An arginine on a helix of the target, a Rap1a immunity protein domain-containing protein from a Gammaproteobacteria bacterium, stood out at the binding site as a positive charge among acidic and hydrophobic neighbours. The binder facing it was a nanobody. All structures and binding outcomes described here came from computation, not from measurement.

Target sequence: MRRKGLLKWTLAALLISSAHSAKALNATRCVFLAKAYEFHLQDPATLSQSQAFDAAFFLGYVAGFVGAERSFTLPRESTLADWADIVGRFAKTHPELHDRSRAECVFKALTEAFQQA

Starting nanobody: QVQLVESGGGLVQAGGSLRLSCAASGRTQILLTMGWFRQAPGKEREFVAAIRLVRGSTYYADSVKGRFTISRDNAKNTVYLQMNSLKPEDTAVYYCAASVLSNVRGMERKYYKYWGQGTQVTVSS

Computed backbone of the complex, before any changes:
Amino acid sequence: MRRKGLLKWTLAALLISSAHSAKALNATRCVFLAKAYEFHLQDPATLSQSQAFDAAFFLGYVAGFVGAERSFTLPRESTLADWADIVGRFAKTHPELHDRSRAECVFKALTEAFQQA
Amino acid sequence: QVQLVESGGGLVQAGGSLRLSCAASGRTQILLTMGWFRQAPGKEREFVAAIRLVRGSTYYADSVKGRFTISRDNAKNTVYLQMNSLKPEDTAVYYCAASVLSNVRGMERKYYKYWGQGTQVTVSS
Repeated sequence: MRRKGLLKWTLAALLISSAHSAKALNATRCVFLAKAYEFHLQDPATLSQSQAFDAAFFLGYVAGFVGAERSFTLPRESTLADWADIVGRFAKTHPELHDRSRAECVFKALTEAFQQA
Repeated sequence: QVQLVESGGGLVQAGGSLRLSCAASGRTQILLTMGWFRQAPGKEREFVAAIRLVRGSTYYADSVKGRFTISRDNAKNTVYLQMNSLKPEDTAVYYCAASVLSNVRGMERKYYKYWGQGTQVTVSS
């Protein structure tokens, strides 16, 4: 009984650790933008605390990226909501990019939308 | 980059109906607003209707309110203009237009970066 209980706790700890590590890696990837954007579109009352955090973090990340990026000028009429929609829809429609960094995907999405050739 | 193709134009008698379609292709994920403008001979191109693609809110010119309905099918990247109770004054070339902005209220031509080739709508008496 104790030996089985101890092994069960050890296996549970390993599974929790592995899931935590996978979530951390996904959070730095483009796939995070797609998933967090879906939460951003939902009624906040339907979200878990973790999902609500991811949606808020997504908005903050996009805003922070725009504030730090020097390589292009966004239209004066554009808003954080516009940037978030562009970034989120880009990530959703480019699953081949999901393992790339989230910064690369934000840059590509906003460049495609606002940079004129 | 983004291409817009209109269809559904033609000749119709006054009081009749037409449904215009605009299919978007290319990098459509950057588009936040789509709409319709029209230009009658000798006149300036004027706003008809617009729809926000994410939120679905709609805007209409006063001259078409209650008669025209804009709608979208996001799965097909297509917007529609249902034109009912058509009048000879509605005769024009109808242009599909798209914007990367959502906050333009849909009325100012300068905010629409992408345009279709136009489709003729003729309303006879």

Residues are numbered sequentially along each chain, not by an antibody scheme. At the start, the nanobody's first binding loop, CDR1, lay against the target's helices around Ile86, Arg89, Phe90 and Glu112. CDR2 met the target's Asp85, while CDR3 reached its Asp82, Phe114 and the loop from Pro75 to Ser78. Every change was made to the nanobody, on the running best.

## Trial 1: L101V

After L101V, the binder was predicted to hold the target about as tightly as the starting design did. In CDR3, Leu101 had rested against the target's Pro75, Glu77 and Ser78, and the shorter valine lost only Glu77. That contact apparently mattered little, and leucine stayed.

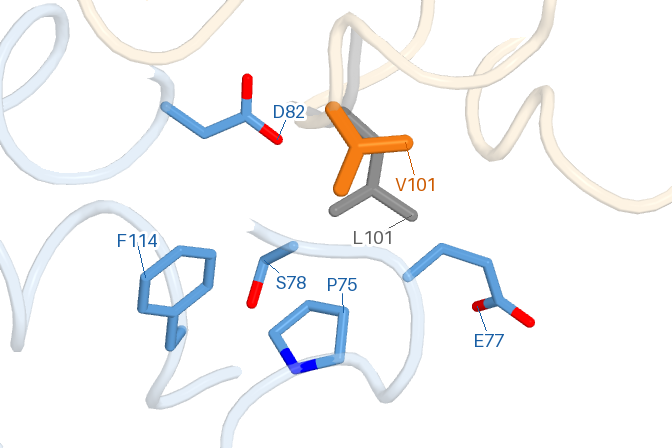
L101V is shown with the old side chain in gray, the new one in orange, and target residues including Pro75, Glu77 and Ser78 in blue. Only one of the repeated predictions is pictured each time, with dashes for its possible hydrogen bonds; the text counts only contacts that most of the models share.

## Trial 2: I30S+V100P

Binding was computed for I30S+V100P, which helped, and both changes were carried forward. In CDR1, Ser30 kept isoleucine's contact with the target's Ala113 but gave up Glu112. In CDR3, Pro100 kept valine's contact with Phe114 and added Ala113. The binder's Gln29 also gained a backbone hydrogen bond to the target's Arg89. Proline may have steadied its loop, but neither change was tested alone.

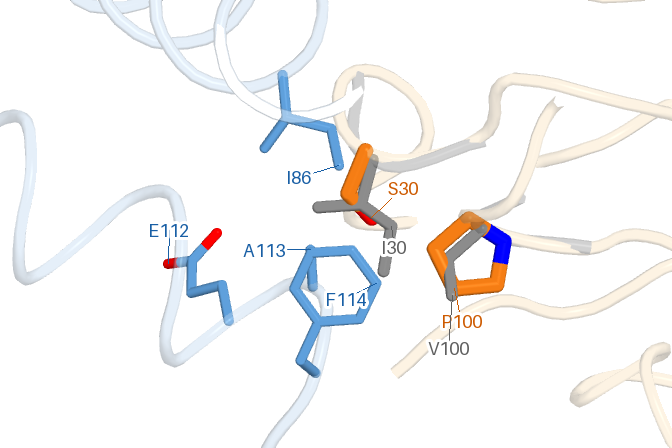
I30S+V100P is shown beside the target's Ile86, Glu112, Ala113 and Phe114.

## Trial 3: V54I+L101N

Owing to V54I+L101N, the modelled complex weakened greatly. Val54 in CDR2 had touched the target's Asp85, and Leu101 its Glu77, Ser78 and Phe114. The variant could not be placed reliably, so its contacts offered no explanation. Either extra bulk at 54 or a polar amide at 101 could have been responsible.

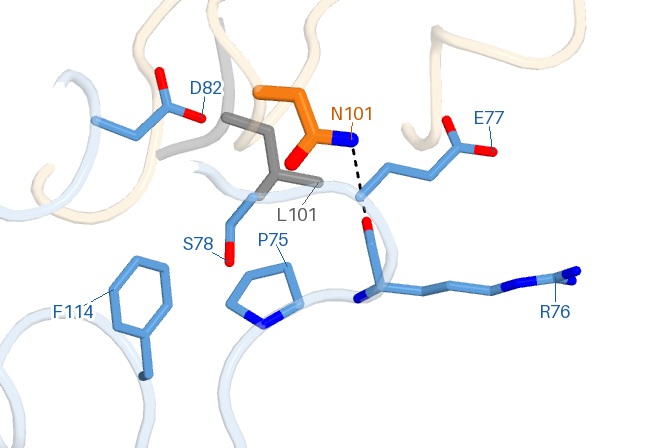
L101N is shown near the target's Pro75, Glu77, Ser78 and Phe114.

## Trial 4: Q29L+R52S

After Q29L+R52S, the binder was expected to hold on far more loosely than the running best. Gln29 had lain against the target's Arg89 and Phe90, with a backbone hydrogen bond to Arg89 and a hydrogen bond to Glu112. Leucine touched only Thr93, and new contacts from the binder's Val54 and Ser102 did not compensate. Position 52 in CDR2 had no lasting target contact before or after, though an indirect effect remained possible.

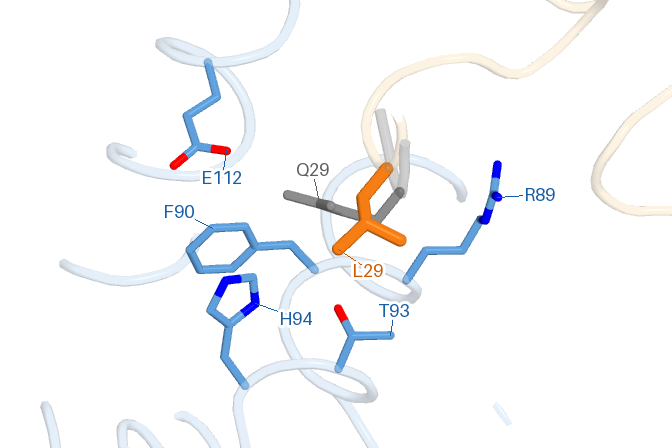
Q29L is shown with the target's Arg89, Phe90, Thr93 and Glu112.

## Trial 5: S102P+Y111F

S102P+Y111F hurt predicted binding severely. In CDR3, Ser102 had hydrogen-bonded to the target's Asp82, and Tyr111 had leaned on its Glu77. No dependable pose emerged for the variant. Proline has neither a hydroxyl nor a backbone NH to offer a carboxylate, a plausible cause that could not be separated from the change at 111.

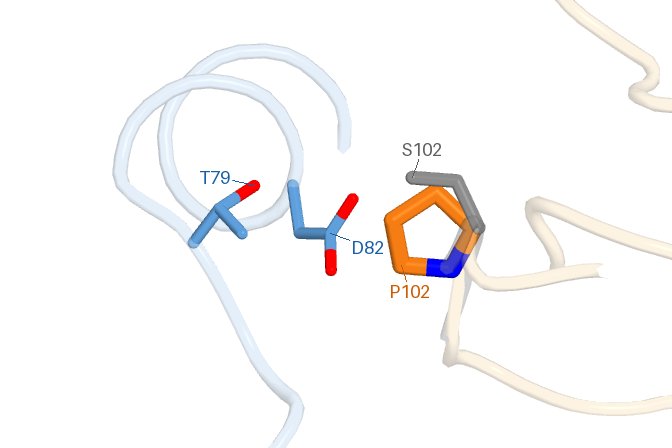
S102P is shown near the target's Thr79 and Asp82, with the variant laid onto the earlier design's pose.

## Trial 6: Q29I+L32H

With Q29I+L32H, the computed complex became much weaker, and its arrangement was uncertain. Isoleucine could not reproduce Gln29's side-chain hydrogen bonding. Leu32, also in CDR1, had nestled against the target's Asp82, Asp85 and Ile86, where a polar ring may have fitted poorly.

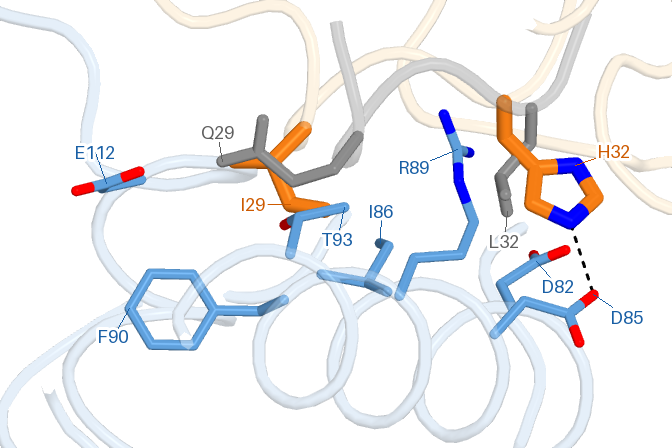
Q29I+L32H is shown with the target's Asp82, Asp85, Ile86, Arg89 and Glu112.

## Trial 7: S102R

After S102R, the binder's predicted grip was far looser than that of the running best. Arginine lay against the target's Ala81 and Asp82 and made a backbone hydrogen bond to Asp82. However, serine's side-chain bond disappeared, as did the backbone bond from the binder's Gln29 to the target's Arg89. Opposite charge was not enough, suggesting that Asp82 was better served by a small hydrogen-bond donor.

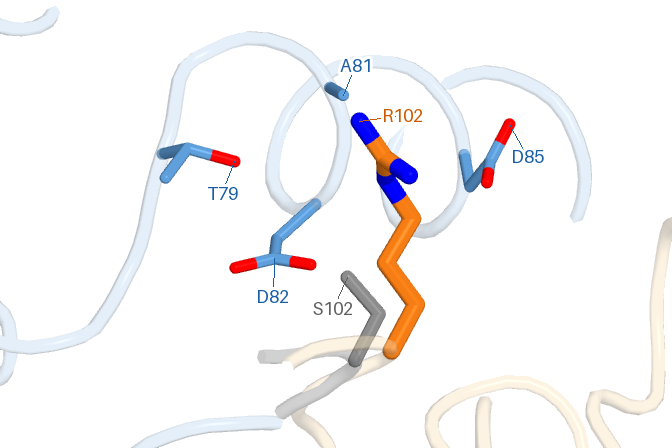
S102R is shown beside the target's Thr79, Ala81, Asp82 and Asp85.

## Trial 8: L32Y

Binding was modelled for L32Y, which hurt it badly. Leucine's fit against the target's Asp82, Asp85 and Ile86 gave way to a complex with no trustworthy geometry. Together with the histidine variant, this single change suggested that the helix face left little room for a rigid, polar ring.

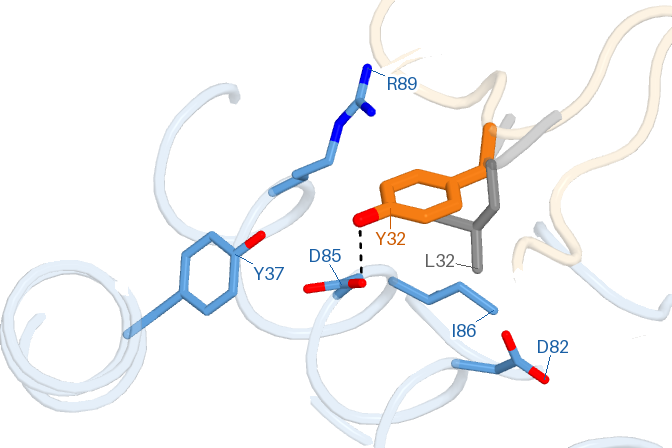
L32Y is shown among the target's Tyr37, Asp82, Asp85, Ile86 and Arg89.

## Trial 9: R27K+K113Y

Owing to R27K+K113Y, the predicted complex strengthened, and this became the running best. Lys27 in CDR1 preserved arginine's salt bridge to the target's Glu112. In CDR3, Lys113 had hydrogen-bonded to the backbone of the target's Ala113, whereas tyrosine settled against Phe114 and Gln116. The binder's Ser102 also added a backbone bond to the target's Asp82. The aromatic packing may have helped, although neither change was isolated.

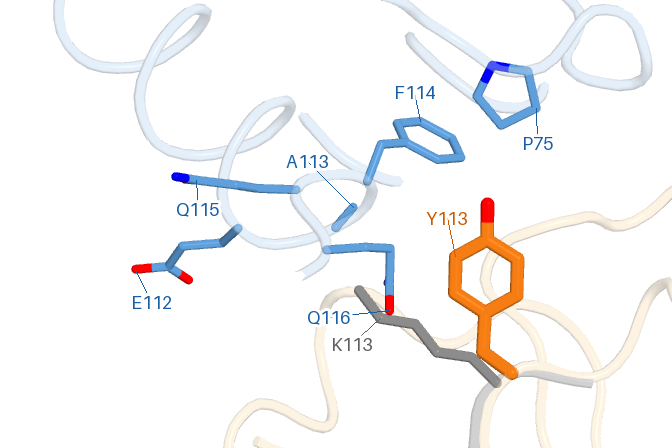
K113Y is shown near the target's Ala113, Phe114 and Gln116.

## Trial 10: V54L+Y114D

After V54L+Y114D, the modelled binder held on much more loosely than the running best. Leu54 retained valine's contact with the target's Asp85 and reached Arg89 too, while the binder's position 114, in CDR3, made no persistent target contact in either form. These contacts did not explain the loss.

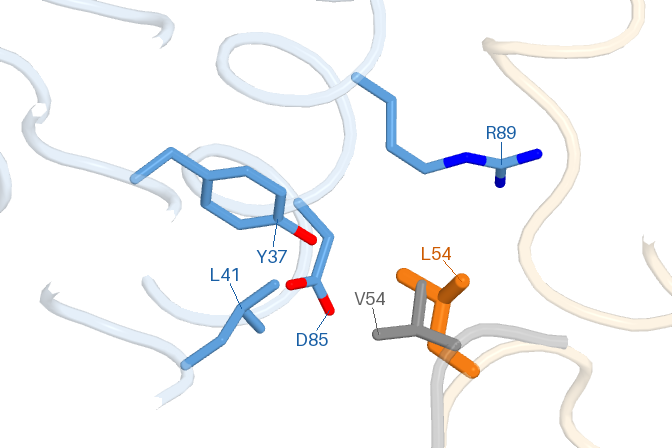
V54L is shown with the target's Tyr37, Leu41, Asp85 and Arg89.

## Trial 11: Q29W

Q29W helped computed binding and was carried forward. Tryptophan kept glutamine's contacts with the target's Arg89, Phe90 and His94, including the backbone bond to Arg89, and extended to Ile86, Ala109 and Ala113. It touched Glu112 instead of hydrogen-bonding to it, while the binder's Lys27 lost its packing there but kept its salt bridge. The broad indole ring probably repaid these losses by filling a largely hydrophobic hollow between the helices.

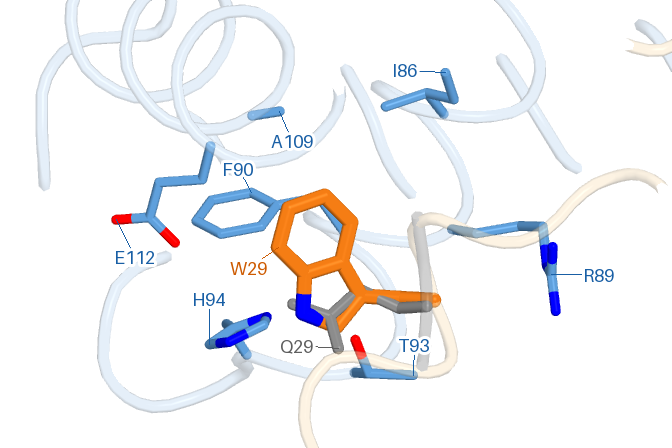
Q29W is shown among the target's Ile86, Arg89, Phe90, His94, Ala109 and Glu112.

## Trial 12: L31S+L32Y

With L31S+L32Y, the predicted complex weakened sharply and had no well-defined pose. Leu31 in CDR1 had made a backbone hydrogen bond to the target's Arg89, next to Leu32's seat on the same helix. Since L32Y alone had already been very costly, little could be concluded about serine.

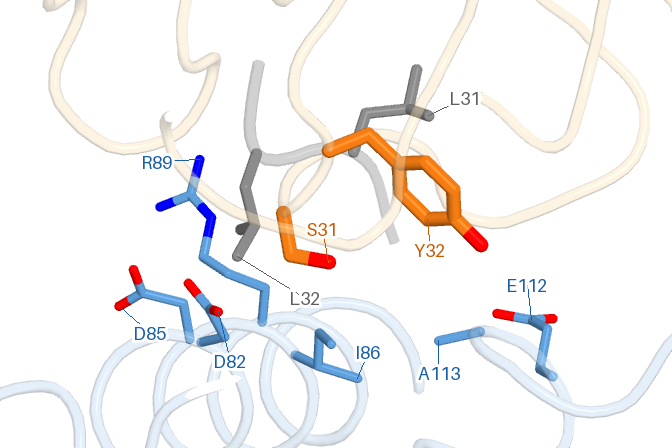
L31S+L32Y is shown beside the target's Asp82, Asp85, Ile86 and Arg89.

## Trial 13: L31R+R55K

After L31R+R55K, the binder was expected to hold far less tightly than the running best, and it could not be positioned with confidence. Arg55 in CDR2 had formed a salt bridge with the target's Asp85, which the shorter lysine may have struggled to reproduce. Alternatively, arginine at 31 may have been repelled by the target's Arg89.

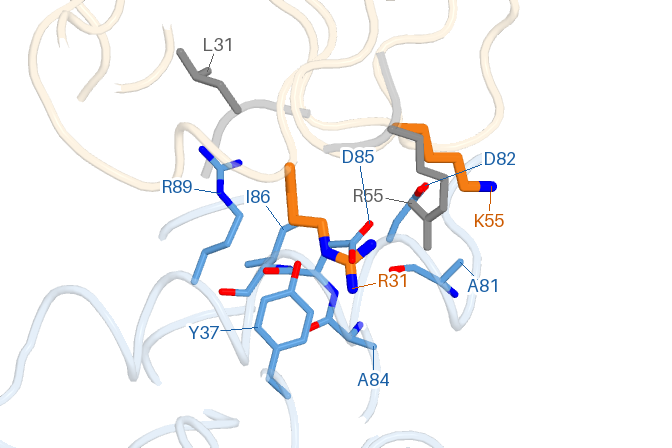
L31R+R55K is shown near the target's Asp82, Asp85 and Arg89, with the variant laid onto the earlier design's pose.

## Trial 14: W29Y+R55V

Binding was computed for W29Y+R55V, which hurt it. Tyrosine kept much of tryptophan's packing and hydrogen-bonded to the target's Glu112, but no longer reached Ala109 or Ala113. Valine at 55 lost the salt bridge to the target's Asp85. Either loss could have mattered.

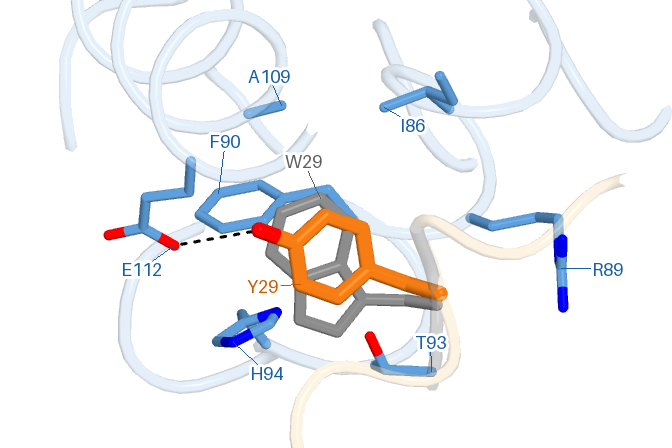
W29Y is shown with the target's Ile86, Arg89, Phe90, Ala109 and Glu112.

## Trial 15: P100Y+L101H

Owing to P100Y+L101H, the modelled complex weakened. Tyr100 kept proline's contact with the target's Phe114 and added Pro75 and Ala117, while His101 added Pro75 to leucine's Glu77 and Ser78. The binder's Lys27 and Tyr114 gained contacts with the target's Gln116, but its Tyr113 came away from both Phe114 and Gln116. The new rings may have crowded out a more useful interaction.

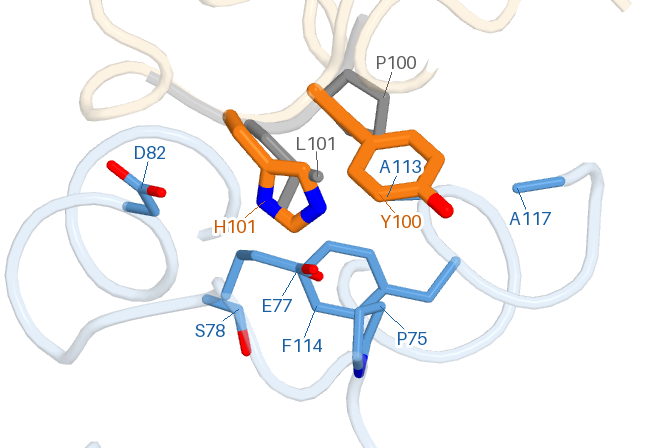
P100Y+L101H is shown beside the target's Pro75, Glu77, Ser78, Phe114 and Ala117.

## Trial 16: W29E

After W29E, the binder was predicted to hold on more loosely than the running best. Glutamate still met the target's Arg89, Phe90 and His94, but lost Ile86, Ala109 and Ala113 and brought a negative charge close to Glu112. The binder's Tyr113 also lost touch with the target's Gln116. Reduced packing and charge repulsion probably both contributed.

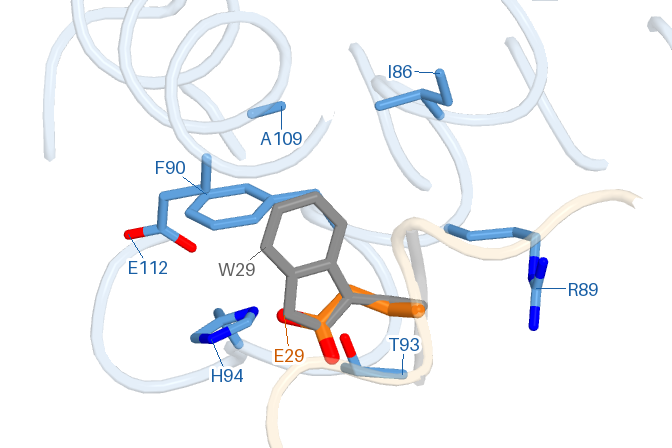
W29E is shown among the target's Ile86, Arg89, Phe90, His94 and Glu112.

## The final design and the target's preferences

The overall best came from trial 11 and carried R27K+Q29W+I30S+V100P+K113Y. It was predicted to bind far better than the starting design, with a confidently modelled interface.

Final nanobody: QVQLVESGGGLVQAGGSLRLSCAASGKTWSLLTMGWFRQAPGKEREFVAAIRLVRGSTYYADSVKGRFTISRDNAKNTVYLQMNSLKPEDTAVYYCAASPLSNVRGMERKYYYYWGQGTQVTVSS

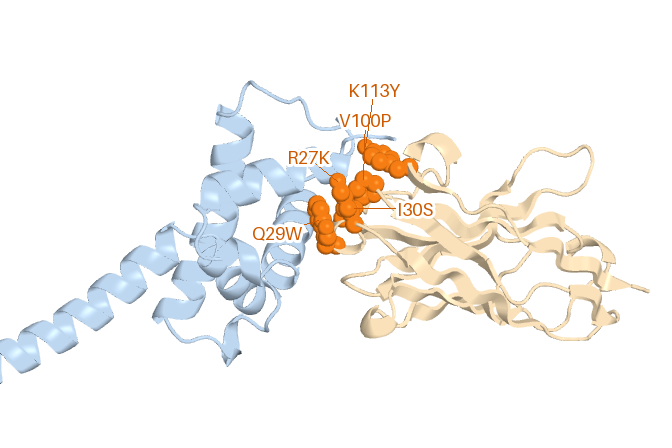
The whole final complex is shown with the target in pale blue, the binder in pale orange, and side chains that differ from the start as orange spheres.

The predictions most clearly favored three binder residues: a broad tryptophan at 29 beside the target's Arg89 and Phe90, an aliphatic leucine at 32 against its Ile86, and a small, hydrogen-bonding serine at 102 facing its Asp82. Less directly, they supported positive charges at 27 and 55 for the target's Glu112 and Asp85, and serine at 30, proline at 100 and tyrosine at 113 around its Ala113 and Phe114. Position 101 accepted either leucine or valine.

The predictions disfavored glutamate at 29, tyrosine at 32 and arginine at 102. Paired changes also cast doubt on branched aliphatic residues at 29, histidine at 32, larger residues at 54, proline at 102, and aromatic rings at both 100 and 101. Overall, they favored added bulk where the target appeared to have room for it and the neighbouring interactions largely survived.